# Fitting a minibinder to a SpoVG family protein

A phenylalanine projected from a β-strand in the middle of the site, where two helices of a 72-residue minibinder lay against the target, a SpoVG family protein from an Elusimicrobiota bacterium. All structures and outcomes here came from computation, and no affinity was measured.

Target sequence: MERQKDMLGLETKVRVLREPMAFGSAHLLGFAELVIGGAFVIRDIRILKVGKDGGEAVFVAFPSRRWNGKGEEKKFYDVAFPITAESYRLATASILKAFEEAGAKA

Starting binder: QSYNFANSSKKEREAFVKELDDILSKAGEVSAEAIFEELQKVKAKIGNDEEYLRIFYSYQRQLAHFILELLQ

In silico complex, binder last:
Amino acid sequence: MERQKDMLGLETKVRVLREPMAFGSAHLLGFAELVIGGAFVIRDIRILKVGKDGGEAVFVAFPSRRWNGKGEEKKFYDVAFPITAESYRLATASILKAFEEAGAKA
Amino acid sequence: QSYNFANSSKKEREAFVKELDDILSKAGEVSAEAIFEELQKVKAKIGNDEEYLRIFYSYQRQLAHFILELLQ
Repeated sequence: MERQKDMLGLETKVRVLREPMAFGSAHLLGFAELVIGGAFVIRDIRILKVGKDGGEAVFVAFPSRRWNGKGEEKKFYDVAFPITAESYRLATASILKAFEEAGAKA
Repeated sequence: QSYNFANSSKKEREAFVKELDDILSKAGEVSAEAIFEELQKVKAKIGNDEEYLRIFYSYQRQLAHFILELLQ
């Protein structure tokens, strides 16, 4: 059987925080790194929880930076993120699956 | 109303963006959970439409920015 080639070639690593960090009603649960095509890595991806129950209340925050250099307005800009809906879905699913697997090993 | 971007009128596209803007305008007034839940209701209506989803994801990133700004 030939190996089926992935379009993105995604590989994820997740680090689960021992204690979630609270930000108002949200919590930071961990961090992820996403390797694309064996060639690029996106680091500092955060895994956030809002509300009390898991599942659909957990989402992925791709890296962003706070912009402080101009005027009075403070802005964030996104540093790296999937630019198609399908890649967004695939990357998110890969990260959340790895997150669940990492938590199960505890 | 169908969530097919290619077949949507300009008015329909603008209404979609306004709905998302209105949801995010509540940041700081309601909990991040409430905003997330409203965003998920919109996402569910979109289905698999590429362009509406790309717009949606940009607003979900704005929620992440808001949450990260609470860090202090």

That phenylalanine was target F59. Binder helix 2 lay beside it, near target V50, while helix 3 ran from target A85 past Y88, D78 and F59 to F23. Each variant mutated the current lead, initially the starting binder, and was compared with it.

## 1. Y57→V/H65→N/E69→Q

The predicted binding call for Y57→V/H65→N/E69→Q was a severe weakening. In the lead, Y57 lay against target A85 and Y88, H65 hydrogen-bonded to target D78, and both H65 and E69 touched target F76. Valine and asparagine offer less surface and reach, but the variant had no reliable pose to show which loss mattered.

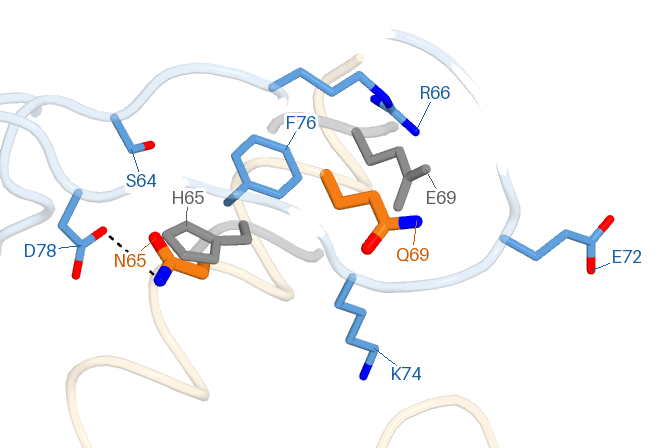
H65→N/E69→Q near target F76 and D78, with old side chains gray, new ones orange and target residues blue. These views use one predicted model apiece and draw its polar contacts as dashes; only those that persist from model to model count as bonds in the text.

## 2. R61→L/L68→M

Following R61→L/L68→M, predicted binding fell sharply. R61 had formed a salt bridge with target D78, hydrogen-bonded to Y88 and rested against F81, while L68 had touched target R46. Leucine can make neither polar bond, a plausible cause, although the placement was uncertain and methionine may have contributed.

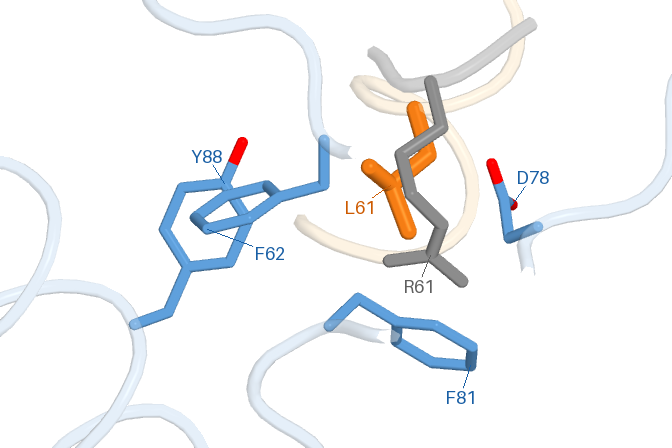
R61→L beside target D78, F81 and Y88.

## 3. E50→D/Y57→L

For predicted binding, E50→D/Y57→L was very harmful. The shorter D50 gained a salt bridge to target R89 but lost contact with T84 and the hydrogen bond to the A85 backbone. L57 reached target Y88 but no longer A85. Binder Q60 replaced R61 as the hydrogen-bond partner of target Y88, suggesting a disturbance that spread along the helix.

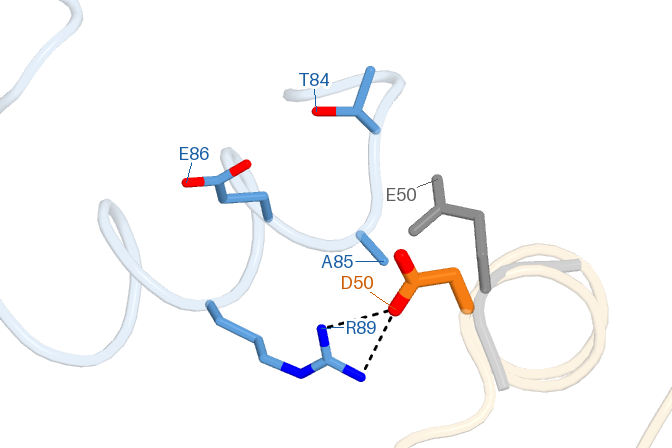
E50→D near target T84, A85 and R89.

## 4. L53→F/L63→I

With L53→F/L63→I, the prediction was much poorer binding. The leucines had touched target A85 and F59, respectively. Both replacements were hydrophobic, so shape was the likelier problem, though no dependable pose emerged to confirm it.

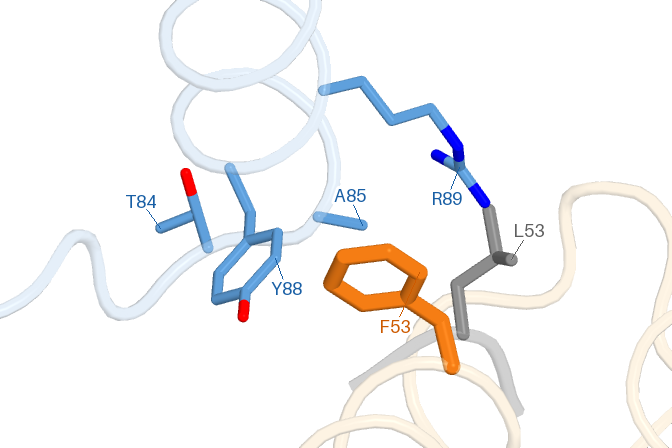
L53→F near target A85 and Y88.

## 5. E33→S/I67→K

The computed binding verdict on E33→S/I67→K was far worse. E33 had rested on target V50 and G51, and I67 on target A26, L48 and F59. The variant could not be placed confidently, but burying lysine's charge on that nonpolar patch would probably be costly.

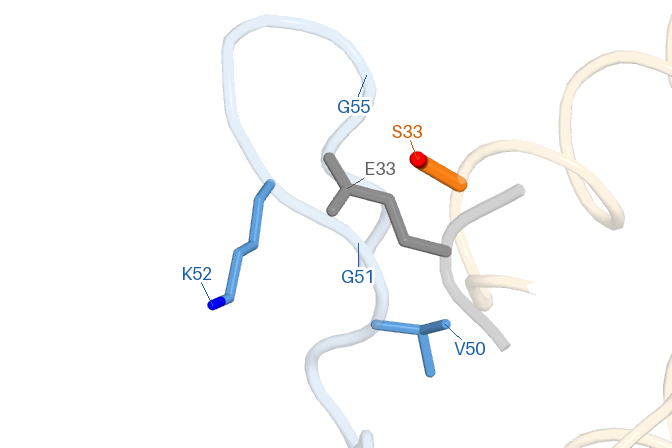
E33→S beside target V50 and G51.

## 6. L63→F/E69→H/L71→V

L63→F/E69→H/L71→V left predicted binding about level with the current lead. F63 still met target F59, V71 still met F23, and H69 kept target F76 while adding R66. Binder H65 and L68 also picked up contacts. These positions tolerated the changes together, but the mutations were not kept.

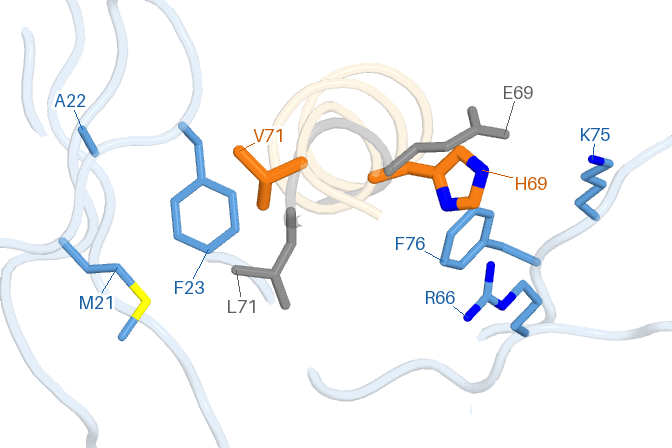
E69→H/L71→V with target F23, R66 and F76.

## 7. Y57→M/I67→Y

Following Y57→M/I67→Y, modelled binding was greatly reduced. Methionine removed the ring that had lain against target A85 and Y88, while tyrosine brought bulk and a hydroxyl to the patch around target L48 and F59. Without a trustworthy pose, either could have been responsible.

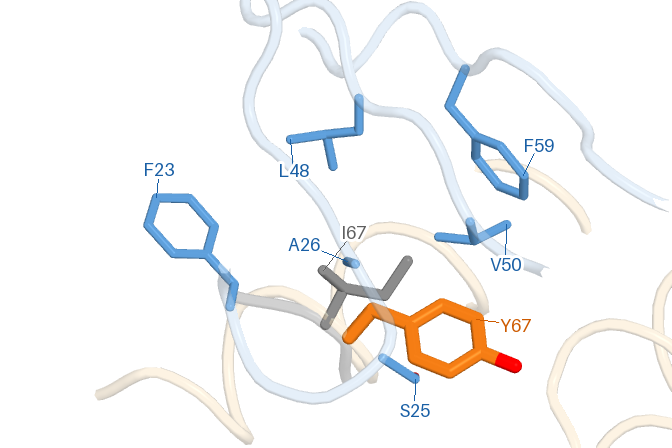
I67→Y among target A26, L48, V50 and F59.

## 8. L68→V/L71→V

For expected binding, L68→V/L71→V was highly damaging. V68 lost target R46 and only grazed F76, whereas V71 retained target F23. Since variant 6 had tolerated V71, suspicion fell on position 68, where valine is both shorter than leucine and less suited to a helix.

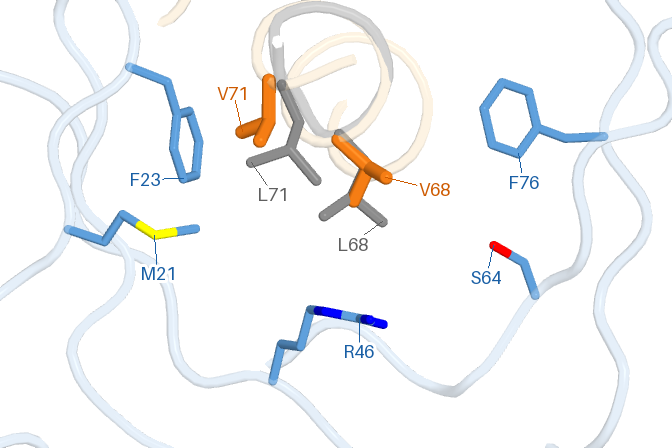
L68→V/L71→V near target F23, R46 and F76.

## 9. R54→V/H65→F/E69→R

R54→V/H65→F/E69→R drew a prediction of weaker binding. V54 touched target T84 and A85 but lost arginine's hydrogen bond to the I83 backbone. F65 spread across target S64, F76, Y77 and D78 but could not hydrogen-bond to D78. R69 added a bond to the target K74 backbone. The new contacts apparently did not repay the lost polar ones.

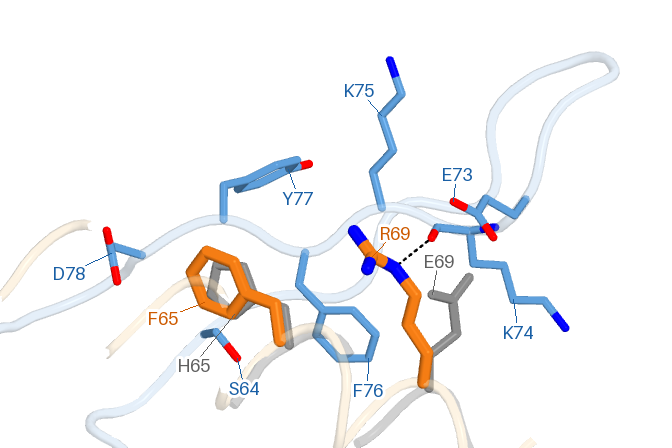
H65→F/E69→R near target K74, F76 and D78.

## 10. E33→N/I67→R

Predicted binding for E33→N/I67→R worsened greatly, and no convincing pose was found. As in variant 5, a shortened side chain beside target V50 accompanied a positive charge facing target L48 and F59. The charge seemed a poor match, but the two effects could not be separated.

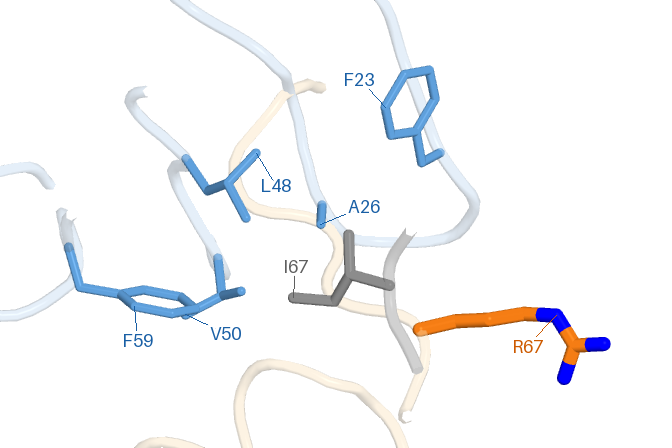
I67→R near target L48 and F59, with the variant laid onto the earlier design's pose.

## 11. I67→K/L68→V/E69→D

The call on I67→K/L68→V/E69→D was far weaker predicted binding, with the placement unresolved. Lysine again replaced the isoleucine on the nonpolar patch, this time with E33 intact. The side chains that had reached target R46 and F76 were also shortened, so lysine could not take sole blame.

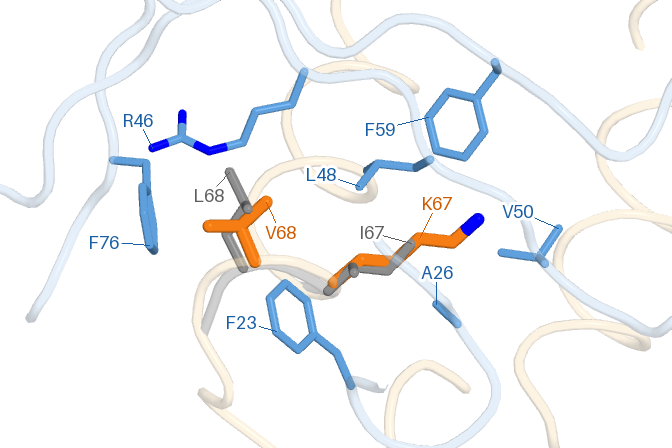
I67→K/L68→V near target R46, L48 and F59, with the variant superposed on the earlier design's pose.

## 12. F36→Y/L70→F

Following F36→Y/L70→F, predicted binding was essentially unaltered. Y36 kept the contacts with target V50, A57 and F59 and hydrogen-bonded to the E56 backbone. F70 touched target F23, as leucine had. Both sites seemed to have room for larger side chains, but the current lead stayed.

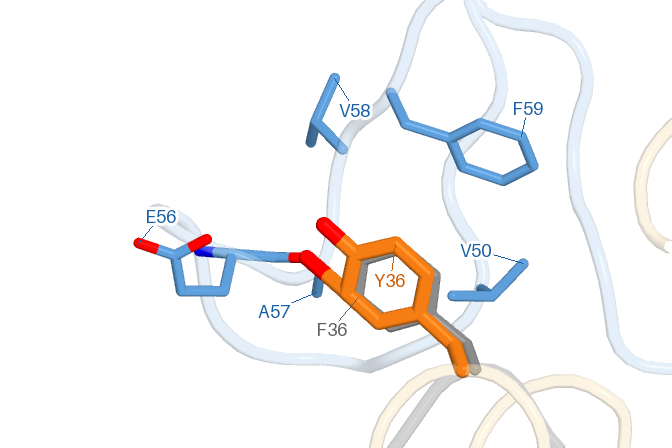
F36→Y beside target V50, E56, A57 and F59.

## 13. E33→I/R61→L

For modelled binding, E33→I/R61→L was severely detrimental. Isoleucine removed the carboxylate beside target V50 and G51, and leucine again removed the partner of target D78 and Y88. No reliable pose resulted, as in variant 2, which strengthened the case for R61 without isolating it.

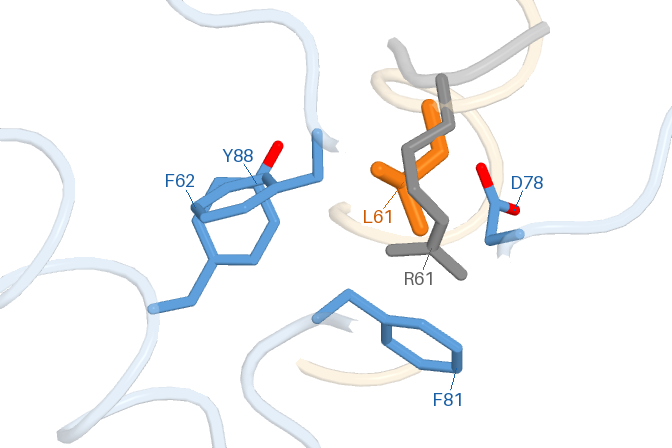
R61→L with target D78, F81 and Y88.

## 14. V30→I/A32→P

With V30→I/A32→P, the prediction was enhanced binding, and this variant became the current lead. Loop position 30 had no lasting target contact before or after. A32 had only brushed target S25 and V50, whereas P32 settled against V50. Proline often suits the start of a helix and may have steadied helix 2. Farther away, binder L71 gained target A22 and L28. Neither mutation was tested alone.

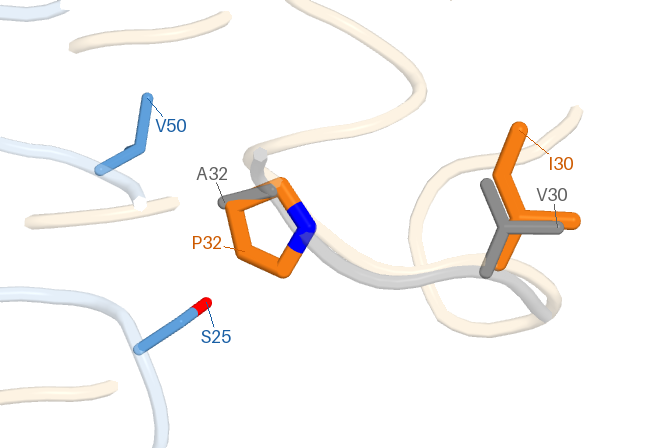
A32→P/V30→I with target S25 and V50.

## 15. E33→T/E69→V

The computed verdict on E33→T/E69→V was much worse binding than the new lead. T33 kept target V50 and G51 and added hydrogen bonds to S25 and the G51 backbone. V69 touched target K74 and F76 but lost a salt bridge that E69 made with target R66 in this lead. Binder I67 lost target V50, and L71 lost A22 and L28, so the end of helix 3 may have sat less snugly.

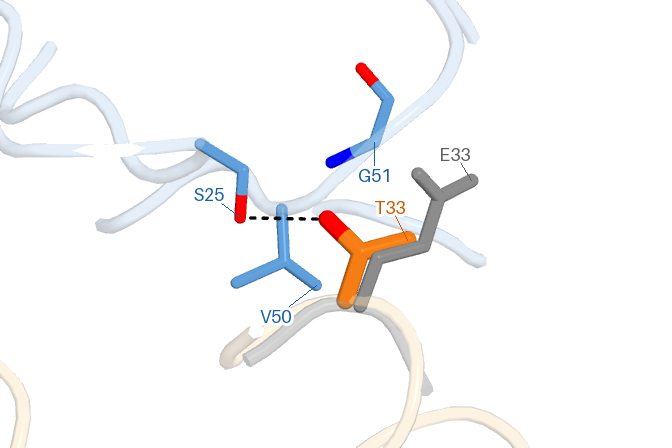
E33→T beside target S25, V50 and G51.

## 16. P32→T/Q60→V

P32→T/Q60→V weakened predicted binding relative to the current lead. T32 kept target V50 and hydrogen-bonded to S25, and V60 touched target F59 as glutamine had. Binder E33, however, slipped off target V50. Losing proline's rigidity or adding a β-branched residue to helix 3 could explain the decline.

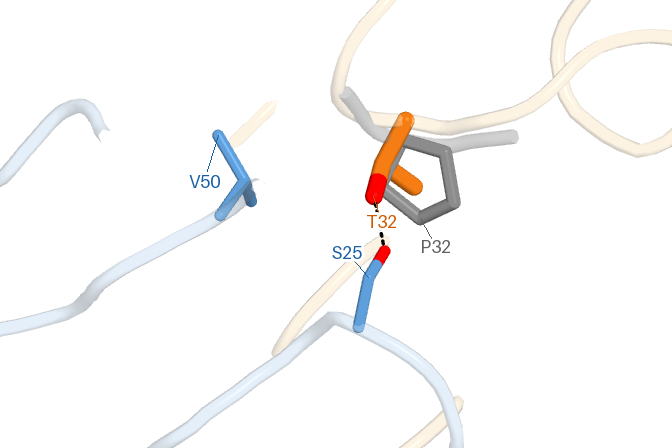
P32→T near target S25 and V50.

## 17. Y57→F/R61→S/H65→R

Following Y57→F/R61→S/H65→R, expected binding dropped steeply. F57 preserved the contacts with target A85 and Y88. S61 hydrogen-bonded to target D78 but lost the salt bridge and both aromatic neighbours, F81 and Y88. R65 kept target F76 but did not bond to D78. New hydrogen bonds from binder G47 and N48 to target R89 apparently could not offset the damage around D78.

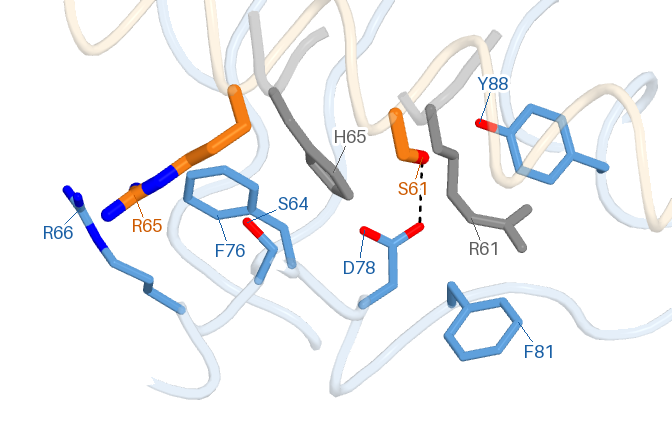
H65→R/R61→S near target F76, D78, F81 and Y88.

## 18. L53→I/L68→T/L71→V

For predicted binding, L53→I/L68→T/L71→V was very unfavorable. The leucines had covered target A85, R46 and the A22/F23/L28 patch, respectively. Every replacement was β-branched, which may have cost both reach and helix stability, though the pose was too uncertain to tell.

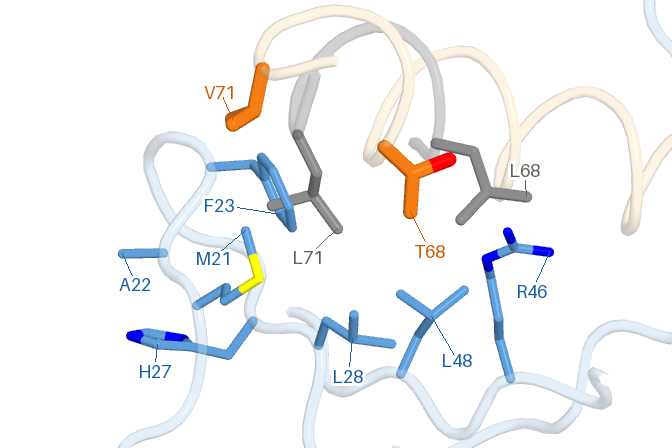
L71→V/L68→T near target A22, F23, L28 and R46.

## 19. F36→W/L63→F/I67→V

F36→W/L63→F/I67→V drew a prediction of stronger binding and became the current lead. W36 kept target V50, A57 and F59, F63 added V50 to its F59 contact, and V67 retained L48, V50 and F59. Binder E33 gained a hydrogen bond to target S25, and L68 traded target R46 for L48, while Q60 left target F59 and L71 left F23. Two larger rings beside a smaller aliphatic residue may have fitted the patch better. F63 had also appeared in the neutral variant 6, so the credit belonged to the combination.

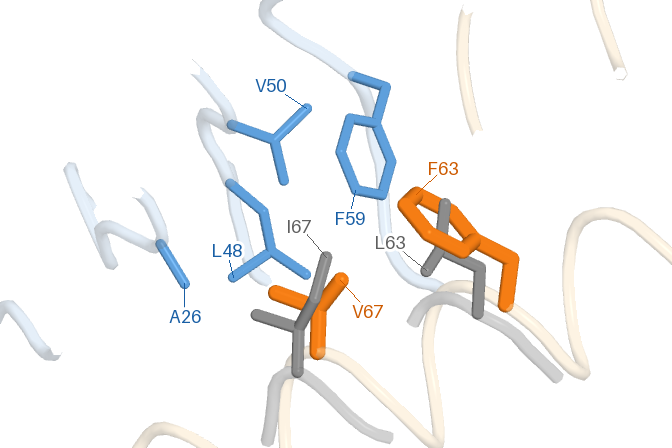
I67→V/L63→F against target A26, L48, V50 and F59.

## The final design

Variant 19 was the best overall, carrying V30→I/A32→P/F36→W/L63→F/I67→V. Its interface was modelled confidently, and its predicted binding was far better than the starting binder's.

Final binder: QSYNFANSSKKEREAFVKELDDILSKAGEISPEAIWEELQKVKAKIGNDEEYLRIFYSYQRQFAHFVLELLQ

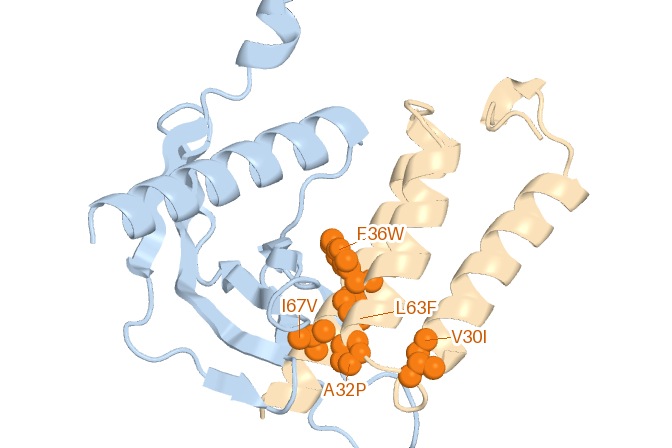
The whole final complex, with the target pale blue, the binder pale orange and side chains that differ from the start as orange spheres.

## What the predictions favored

Because mutations always came in groups, these preferences remained inferences. On the hydrophobic patch of target L48, V50 and F59, the predictions favored aromatic rings at binder positions 36 and 63, a compact aliphatic residue at 67, and proline at 32 beside the retained E33. Every variant with lysine, arginine or tyrosine at 67, or without E33, fared far worse.

Around target D78, F81 and Y88, they favored R61, which combined charge, hydrogen bonding and a long packing surface, supported by the hydrogen bond from H65. Near target I83 to A85, they favored keeping E50 and R54 for backbone hydrogen bonds, and L53 and Y57 for packing. Leucine was also preferred at 68, while positions 69 to 71 tolerated some substitutions.

The changes to avoid were charge on the nonpolar patch, shorter side chains at 61 or 68, and trading established polar bonds for extra contact. New hydrogen bonds often appeared in poorer variants, while both predicted gains came with added nonpolar packing on target V50 and left the bonds to D78 intact.